The antibody Fv covered a patch of a cyclophilin-like domain-containing protein from Bacilli where a helix leads into a strand beside a neighbouring loop. This surface mixed hydrophobic side chains with polar and charged ones.

Target: MSKILLTVNGETFRATLESNHAVEAFLNRLPIVIKMNEMNGNEKYYDFSEGFPTESERVDRVKSGELMLFGSNTLVLFYKNFSTAYTYTRLGALDNLSNLAKVLGRKDVSVKIEQE

Starting binder: VH: EVQLLESGGGLVQPGGSLRLSCAASGFTFDDYVMSWVRQAPGKGLEWVSSIFWDPDFAYYADSVKGRFTISRDNSKNTLYLQMNSLRAEDTAVYYCARGGRIEEPPYSGMSVWGQGTTVTVSS VL: QAVLTQPASLSASPGASASLTCTLRSGINVGYYSIYWYQQKPGSPPQYLLRYFSDSQKQQGSGVPSRFSGSKDASANAGILLISGLQSEDEADYYCMIYRRSSYVFGGGTKLTVL

Backbone model:
Amino acid sequence: MSKILLTVNGETFRATLESNHAVEAFLNRLPIVIKMNEMNGNEKYYDFSEGFPTESERVDRVKSGELMLFGSNTLVLFYKNFSTAYTYTRLGALDNLSNLAKVLGRKDVSVKIEQE
Amino acid sequence: EVQLLESGGGLVQPGGSLRLSCAASGFTFDDYVMSWVRQAPGKGLEWVSSIFWDPDFAYYADSVKGRFTISRDNSKNTLYLQMNSLRAEDTAVYYCARGGRIEEPPYSGMSVWGQGTTVTVSS
Amino acid sequence: QAVLTQPASLSASPGASASLTCTLRSGINVGYYSIYWYQQKPGSPPQYLLRYFSDSQKQQGSGVPSRFSGSKDASANAGILLISGLQSEDEADYYCMIYRRSSYVFGGGTKLTVL
Repeated sequence: MSKILLTVNGETFRATLESNHAVEAFLNRLPIVIKMNEMNGNEKYYDFSEGFPTESERVDRVKSGELMLFGSNTLVLFYKNFSTAYTYTRLGALDNLSNLAKVLGRKDVSVKIEQE
Repeated sequence: EVQLLESGGGLVQPGGSLRLSCAASGFTFDDYVMSWVRQAPGKGLEWVSSIFWDPDFAYYADSVKGRFTISRDNSKNTLYLQMNSLRAEDTAVYYCARGGRIEEPPYSGMSVWGQGTTVTVSS
Repeated sequence: QAVLTQPASLSASPGASASLTCTLRSGINVGYYSIYWYQQKPGSPPQYLLRYFSDSQKQQGSGVPSRFSGSKDASANAGILLISGLQSEDEADYYCMIYRRSSYVFGGGTKLTVL
């Protein structure tokens, strides 16, 4: 299981990633610094210009700290728990939430992502 | 008119040091990943180092780690390469190149290149 | 084994087409990478030609003629630069490049001769 570090607003979160082809492609694009857009008070997202291999599945509920791929090119970090009818490719989850919602806030954020 | 102009190349003995500079104009320098790429005489292209718009984030080819330091001064629109412990195999033309923009994938390829500056390491 | 392999040389006649290959190492899937292509003439810096990820995600370099195009051959695990309607000024060295594992990796280059 691969580990990554997300640094946002001066705080660093470790995440544990799945073992799938989307994760493999994602790791090969690291390190990155991206501006993630706010959506709905629930999530931050970033649209990559180049798609990933996908294995979309119905997840029914998302949890704060989950990292997923929507469609072929949208990275999503959830910071609320809620039910959803959408499908995602699972990438991984943060190991420790450390008040994630407050750290992320309700605006767009710059996120540094690197392999540990 | 985007321009990158390298300087600081020259002849140096093995074990010596040089500092390369790259003056940038015609674009918002602070928004881009900047890179150094070198080409030994008669050889292909070899990536040397890149630095993000945040100067604290820099990455190096294995062949130069610990000897070369990339840096930038965003207030002067200038990219630098400090080269220490130079070796004969560092002899090359060194190109400054502009990579990805802050709102694009930072791993985007190098689309704008300077004219190069020549470094010769010889005793 | 090199990450990217290009044939050292290729010759083609004016007006014909040249197909330049950039083969990725076994275990590195070409489908997951943008392939960047550069042209370099003697005494000059490289110039960006184009990138190709897929038919829907590609980019032509500024001022680069449409007779330059990119593609991929998945069965050969290779990126391809196609140059149609070859002209004498197309005689140059051509490099492919990918970004992988925090590194930009260039192929060894192909010298294209237009006879």

Every structure and every verdict on binding came from computation, not measurement. Numbering is sequential along each chain. Binder residues are marked VH or VL, and unmarked residues belong to the target. Each step mutated the parent sequence, meaning the best design so far.

Step 1 introduced VH E103Y in CDR-H3, where the glutamate had no lasting contact. With this mutation, the binder was predicted to bind more avidly, and it became the parent sequence. The tyrosine lay against V33, I34 and K35, suggesting that its ring covered nonpolar strand surface that suited a carboxylate poorly.

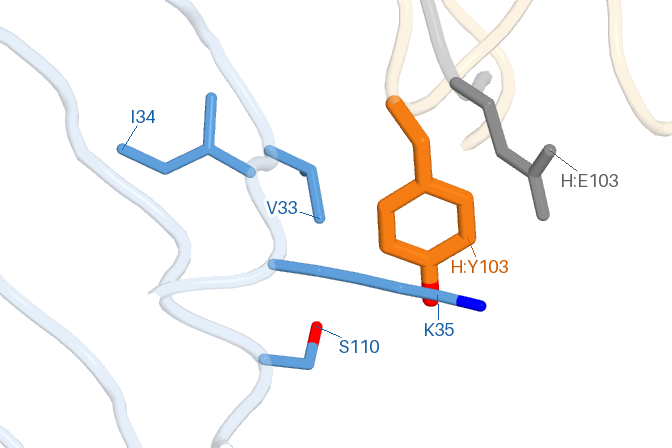
VH E103Y beside V33, I34, K35 and S110, with the old side chain gray, the new one orange and target residues blue. Here and below, any dashes link polar atoms that lie close in one sampled model; a bond that most other predictions lack is treated as absent in the text.

Step 2, VL Q57R, replaced a CDR-L2 glutamine resting on S49. After the mutation, predicted affinity was far lower. No reliable pose emerged, so the contacts offered no explanation.

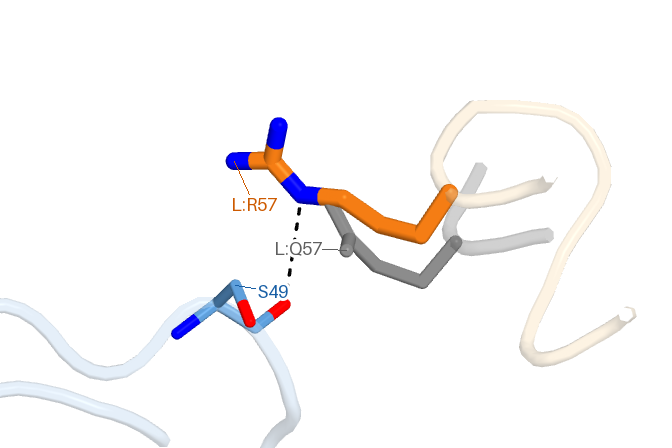
VL Q57R beside S49.

Step 3, VH P105R, replaced a CDR-H3 proline lying against I34 and Y46. When arginine was put there, computed affinity fell sharply. The complex could not be modelled with confidence, but a long, charged side chain probably fitted this hydrophobic site badly.

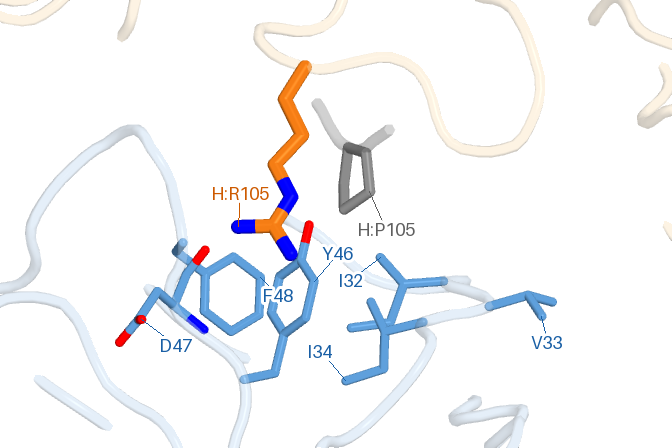
VH P105R overlaid on the parent pose, near I32, I34, Y46 and F48.

Step 4, VH P106I, changed the adjacent proline, which grazed S49 and E50. The modelled interaction lost much strength against the parent sequence. Isoleucine touched E50, while hydrogen bonds from VH Y107 to the V33 backbone and from VL R101 to N28 disappeared. A branched hydrophobic residue may have unsettled the loop in these polar surroundings.

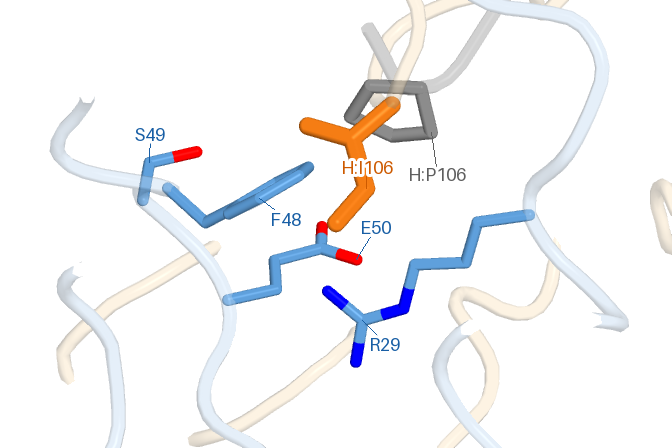
VH P106I near R29, F48, S49 and E50.

Step 5 combined VH F57M in CDR-H2 with VL Q57V. The phenylalanine had touched P31, K112 and E114, and the glutamine S49. The pair appeared to improve predicted binding greatly, and both were kept. Methionine retained only P31, and valine still met S49. With no new contacts, the gain had no evident explanation, and neither mutation could be credited alone.

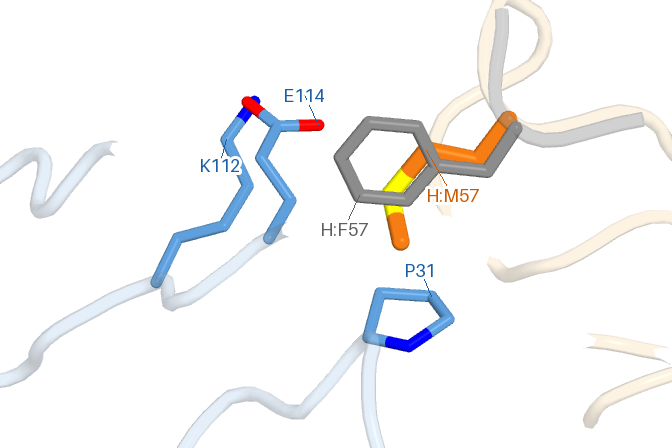
VH F57M near P31, K112 and E114.

Step 6 paired VH Y107F in CDR-H3 with VL R101Y in CDR-L3. The old tyrosine had touched I32 and hydrogen-bonded to the V33 backbone, whereas the arginine only brushed N28. Carrying both, the binder formed a predicted interaction that roughly matched that of the parent sequence, which was retained. Phenylalanine, lacking the hydroxyl, made no stable contact. However, VL Y101 met L30 and Q115, and backbone hydrogen bonds formed with N28 and L30, so gains may have offset losses.

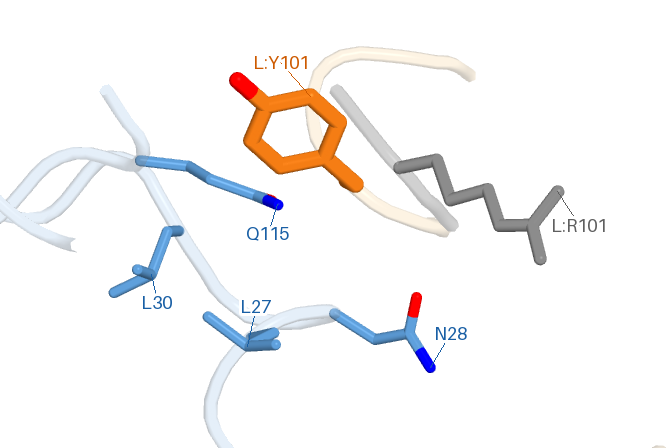
VL R101Y near L27, N28, L30 and Q115.

Step 7, VL G27E, replaced a CDR-L1 glycine that scarcely reached E24. With this mutation, the binder was expected to bind much as before, and it was not adopted. The glutamate found no steady partner, probably because it lay at the rim of the interface.

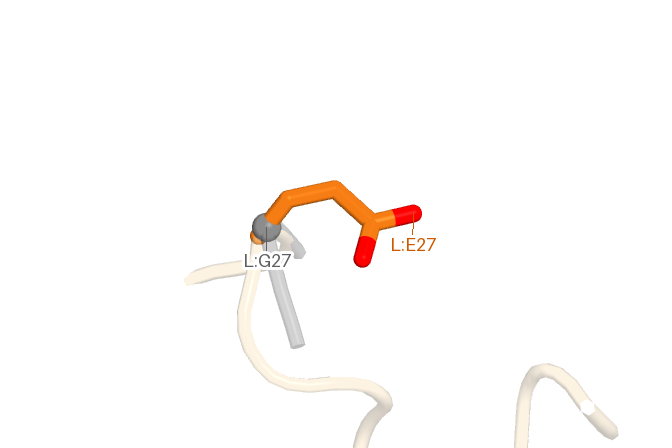
VL G27E, with no target residue close enough to draw.

Step 8, VL F53H, changed a CDR-L2 phenylalanine lying against E50. After the mutation, computed affinity was much lower. Histidine still touched E50, so the contacts did not explain the drop, although its smaller, more polar ring may have covered the site less well.

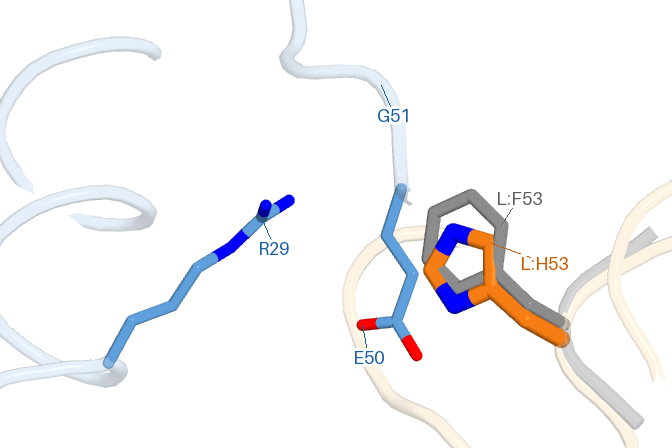
VL F53H near R29, E50 and G51.

Step 9 tested VH Y103D. The tyrosine then covered V33, I34 and K35, with a backbone hydrogen bond to V33 and a further hydrogen bond to S110. When aspartate was put in, predicted affinity fell. It held no steady contact, and VH P105 lost I34, though CDR-L3 gained contacts at N28 and L30. Both acids tried here thus trailed tyrosine, implying that the strand preferred a large, uncharged partner.

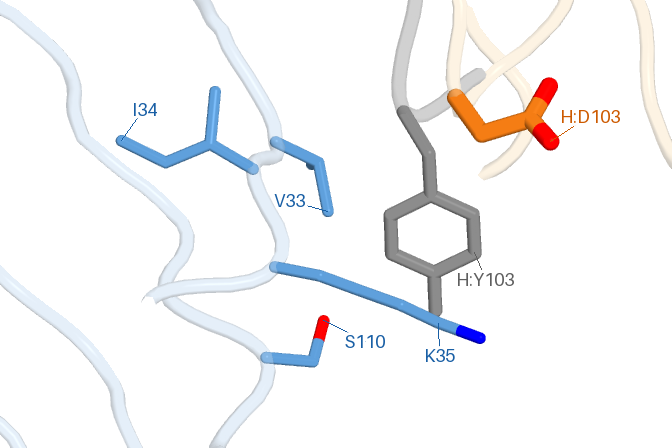
VH Y103D beside V33, I34, K35 and S110.

Step 10 combined VH F52L in CDR-H2 with VL F53L, replacing rings that touched P31 and E50, respectively. The variant's computed interaction lost a great deal of strength against the parent sequence, and no trustworthy pose was found. Leucine may have been a poor substitute for a flat ring at either site or both.

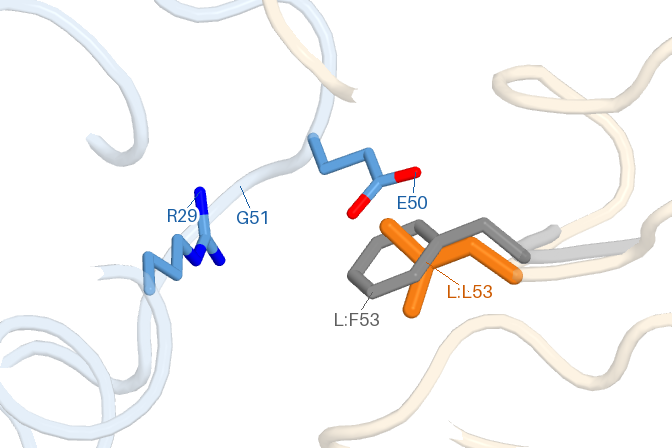
VL F53L overlaid on the parent pose, near R29, E50 and G51.

Step 11 joined VH Y59I in CDR-H2 with VL V57Y, where the old residues met P31 and S49, respectively. The pair appeared to impair predicted binding severely. Isoleucine lost P31, while the new tyrosine spread over S49, E50, G51 and N73 and hydrogen-bonded to S72. Losing P31 may have outweighed these additions, or the bulky tyrosine may itself have shifted the fit.

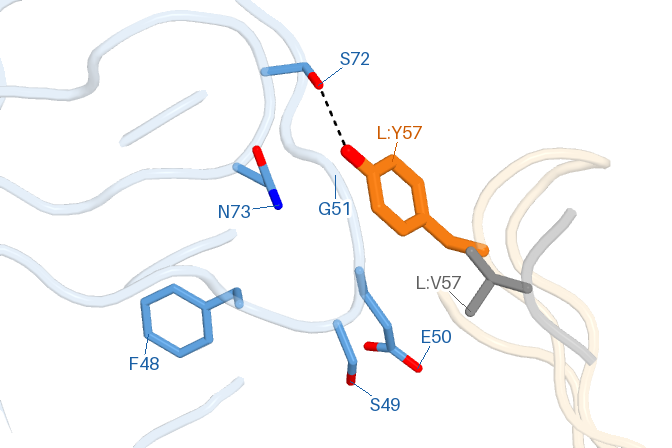
VL V57Y near S49, E50, G51, S72 and N73.

Step 12, VL F53P, again replaced the ring against E50. Carrying proline, the binder formed a modelled interaction far weaker than that of the parent sequence. Proline hardly reached E50, VL V57 lost S49, and VL Y99 lost R29. As with histidine, the likely cost was losing the broad phenyl surface, here perhaps compounded by backbone strain.

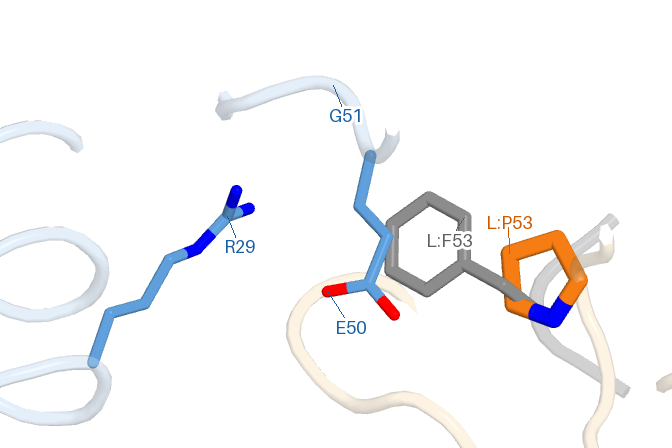
VL F53P near R29, E50 and G51.

Step 13, VH P106D, replaced a proline that by then rested on E50. With this mutation, the binder was predicted to bind more avidly, and it became the parent sequence. Aspartate formed a salt bridge with R29, touched F48, and hydrogen-bonded to S49 and the backbones of S49 and E50. These polar bonds, unavailable to isoleucine, apparently outweighed both the like charge of nearby E50 and the loss of VH Y107's contacts with I32 and V33.

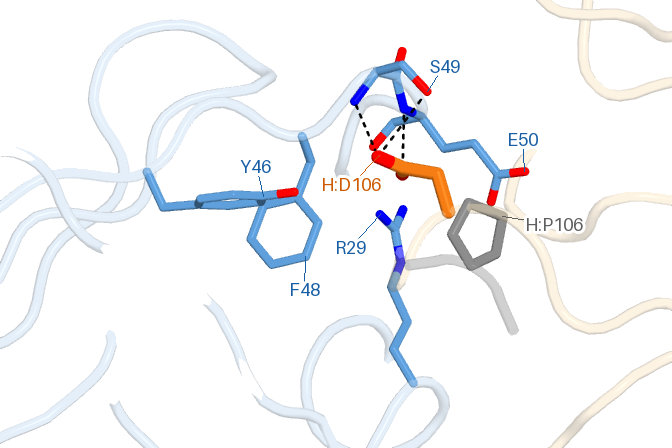
VH P106D near R29, F48, S49 and E50.

Step 14, VL S102D, changed a CDR-L3 serine whose backbone hydrogen-bonded to that of L30. After the mutation, predicted affinity was about the same, and the parent sequence stood. Aspartate only skimmed L30 and P31, suggesting that the lost bond had contributed little.

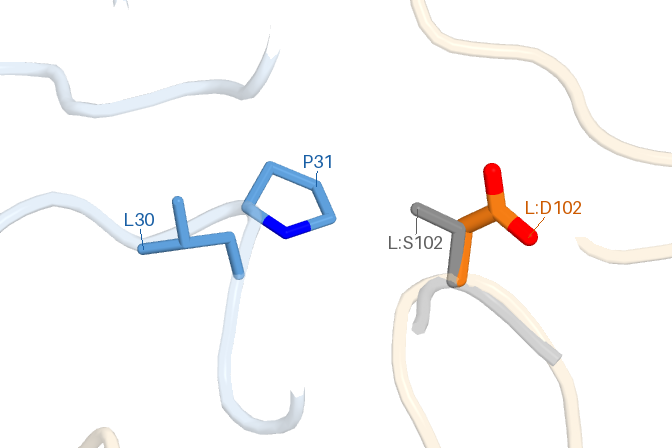
VL S102D beside L30 and P31.

Step 15, VL R51T, replaced a framework arginine that formed a salt bridge with E50. When threonine was put in, computed affinity fell steeply. It made no lasting contact, and VH Y103 lost its bond to S110. The likeliest cause was that a short, neutral side chain could neither reach E50 nor balance its charge.

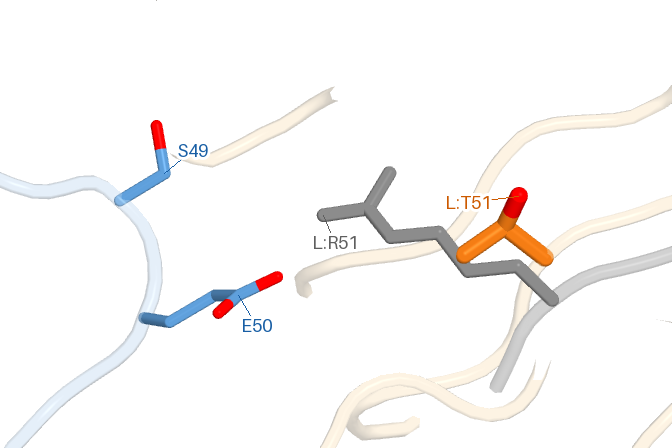
VL R51T near S49 and E50.

Step 16, VH W53L, changed a CDR-H2 tryptophan lying on I32 and V33. It appeared to have little effect on predicted binding and was not kept. Leucine made no steady contact, and VH Y103 lost its hydrogen bonds to V33 and S110, but VH M57 reached V33 and K112, perhaps compensating.

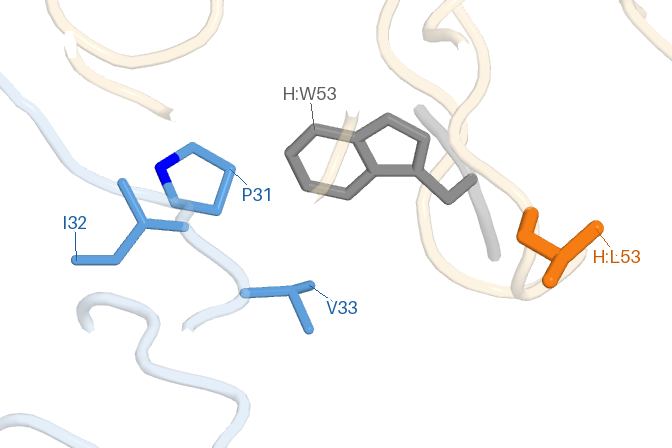
VH W53L near P31, I32 and V33.

The best design came from step 13 and carried VH F57M, VH E103Y, VH P106D and VL Q57V. Its predicted binding was far better than that of the starting binder, and its interface was modelled with confidence.

Final binder: VH: EVQLLESGGGLVQPGGSLRLSCAASGFTFDDYVMSWVRQAPGKGLEWVSSIFWDPDMAYYADSVKGRFTISRDNSKNTLYLQMNSLRAEDTAVYYCARGGRIYEPDYSGMSVWGQGTTVTVSS VL: QAVLTQPASLSASPGASASLTCTLRSGINVGYYSIYWYQQKPGSPPQYLLRYFSDSVKQQGSGVPSRFSGSKDASANAGILLISGLQSEDEADYYCMIYRRSSYVFGGGTKLTVL

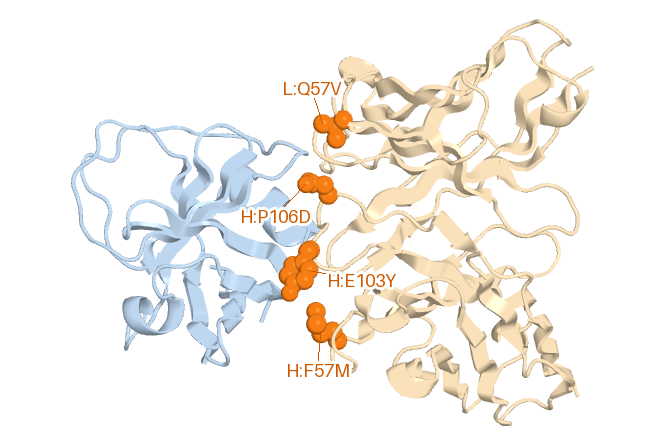
The final complex, with the target pale blue, the binder pale orange and the mutated side chains as orange spheres.

Overall, the predictions favored a CDR-H3 that matched each part of the target's surface: tyrosine at VH 103 along V33 to K35, compact proline at VH 105 against I34 and Y46, and aspartate at VH 106 between R29 and the S49 loop. Around E50, they favored arginine at VL 51 and phenylalanine at VL 53. Methionine at VH 57, valine at VL 57 and the rings at VH 52 and VH 59 over P31 were supported only by paired mutations. VH 53, VL 27 and VL 102 tolerated the substitutions tried. The changes to avoid, by prediction, were acids at VH 103, arginine at VH 105 or VL 57, isoleucine at VH 106, and loss of either the positive charge or the phenyl ring beside E50.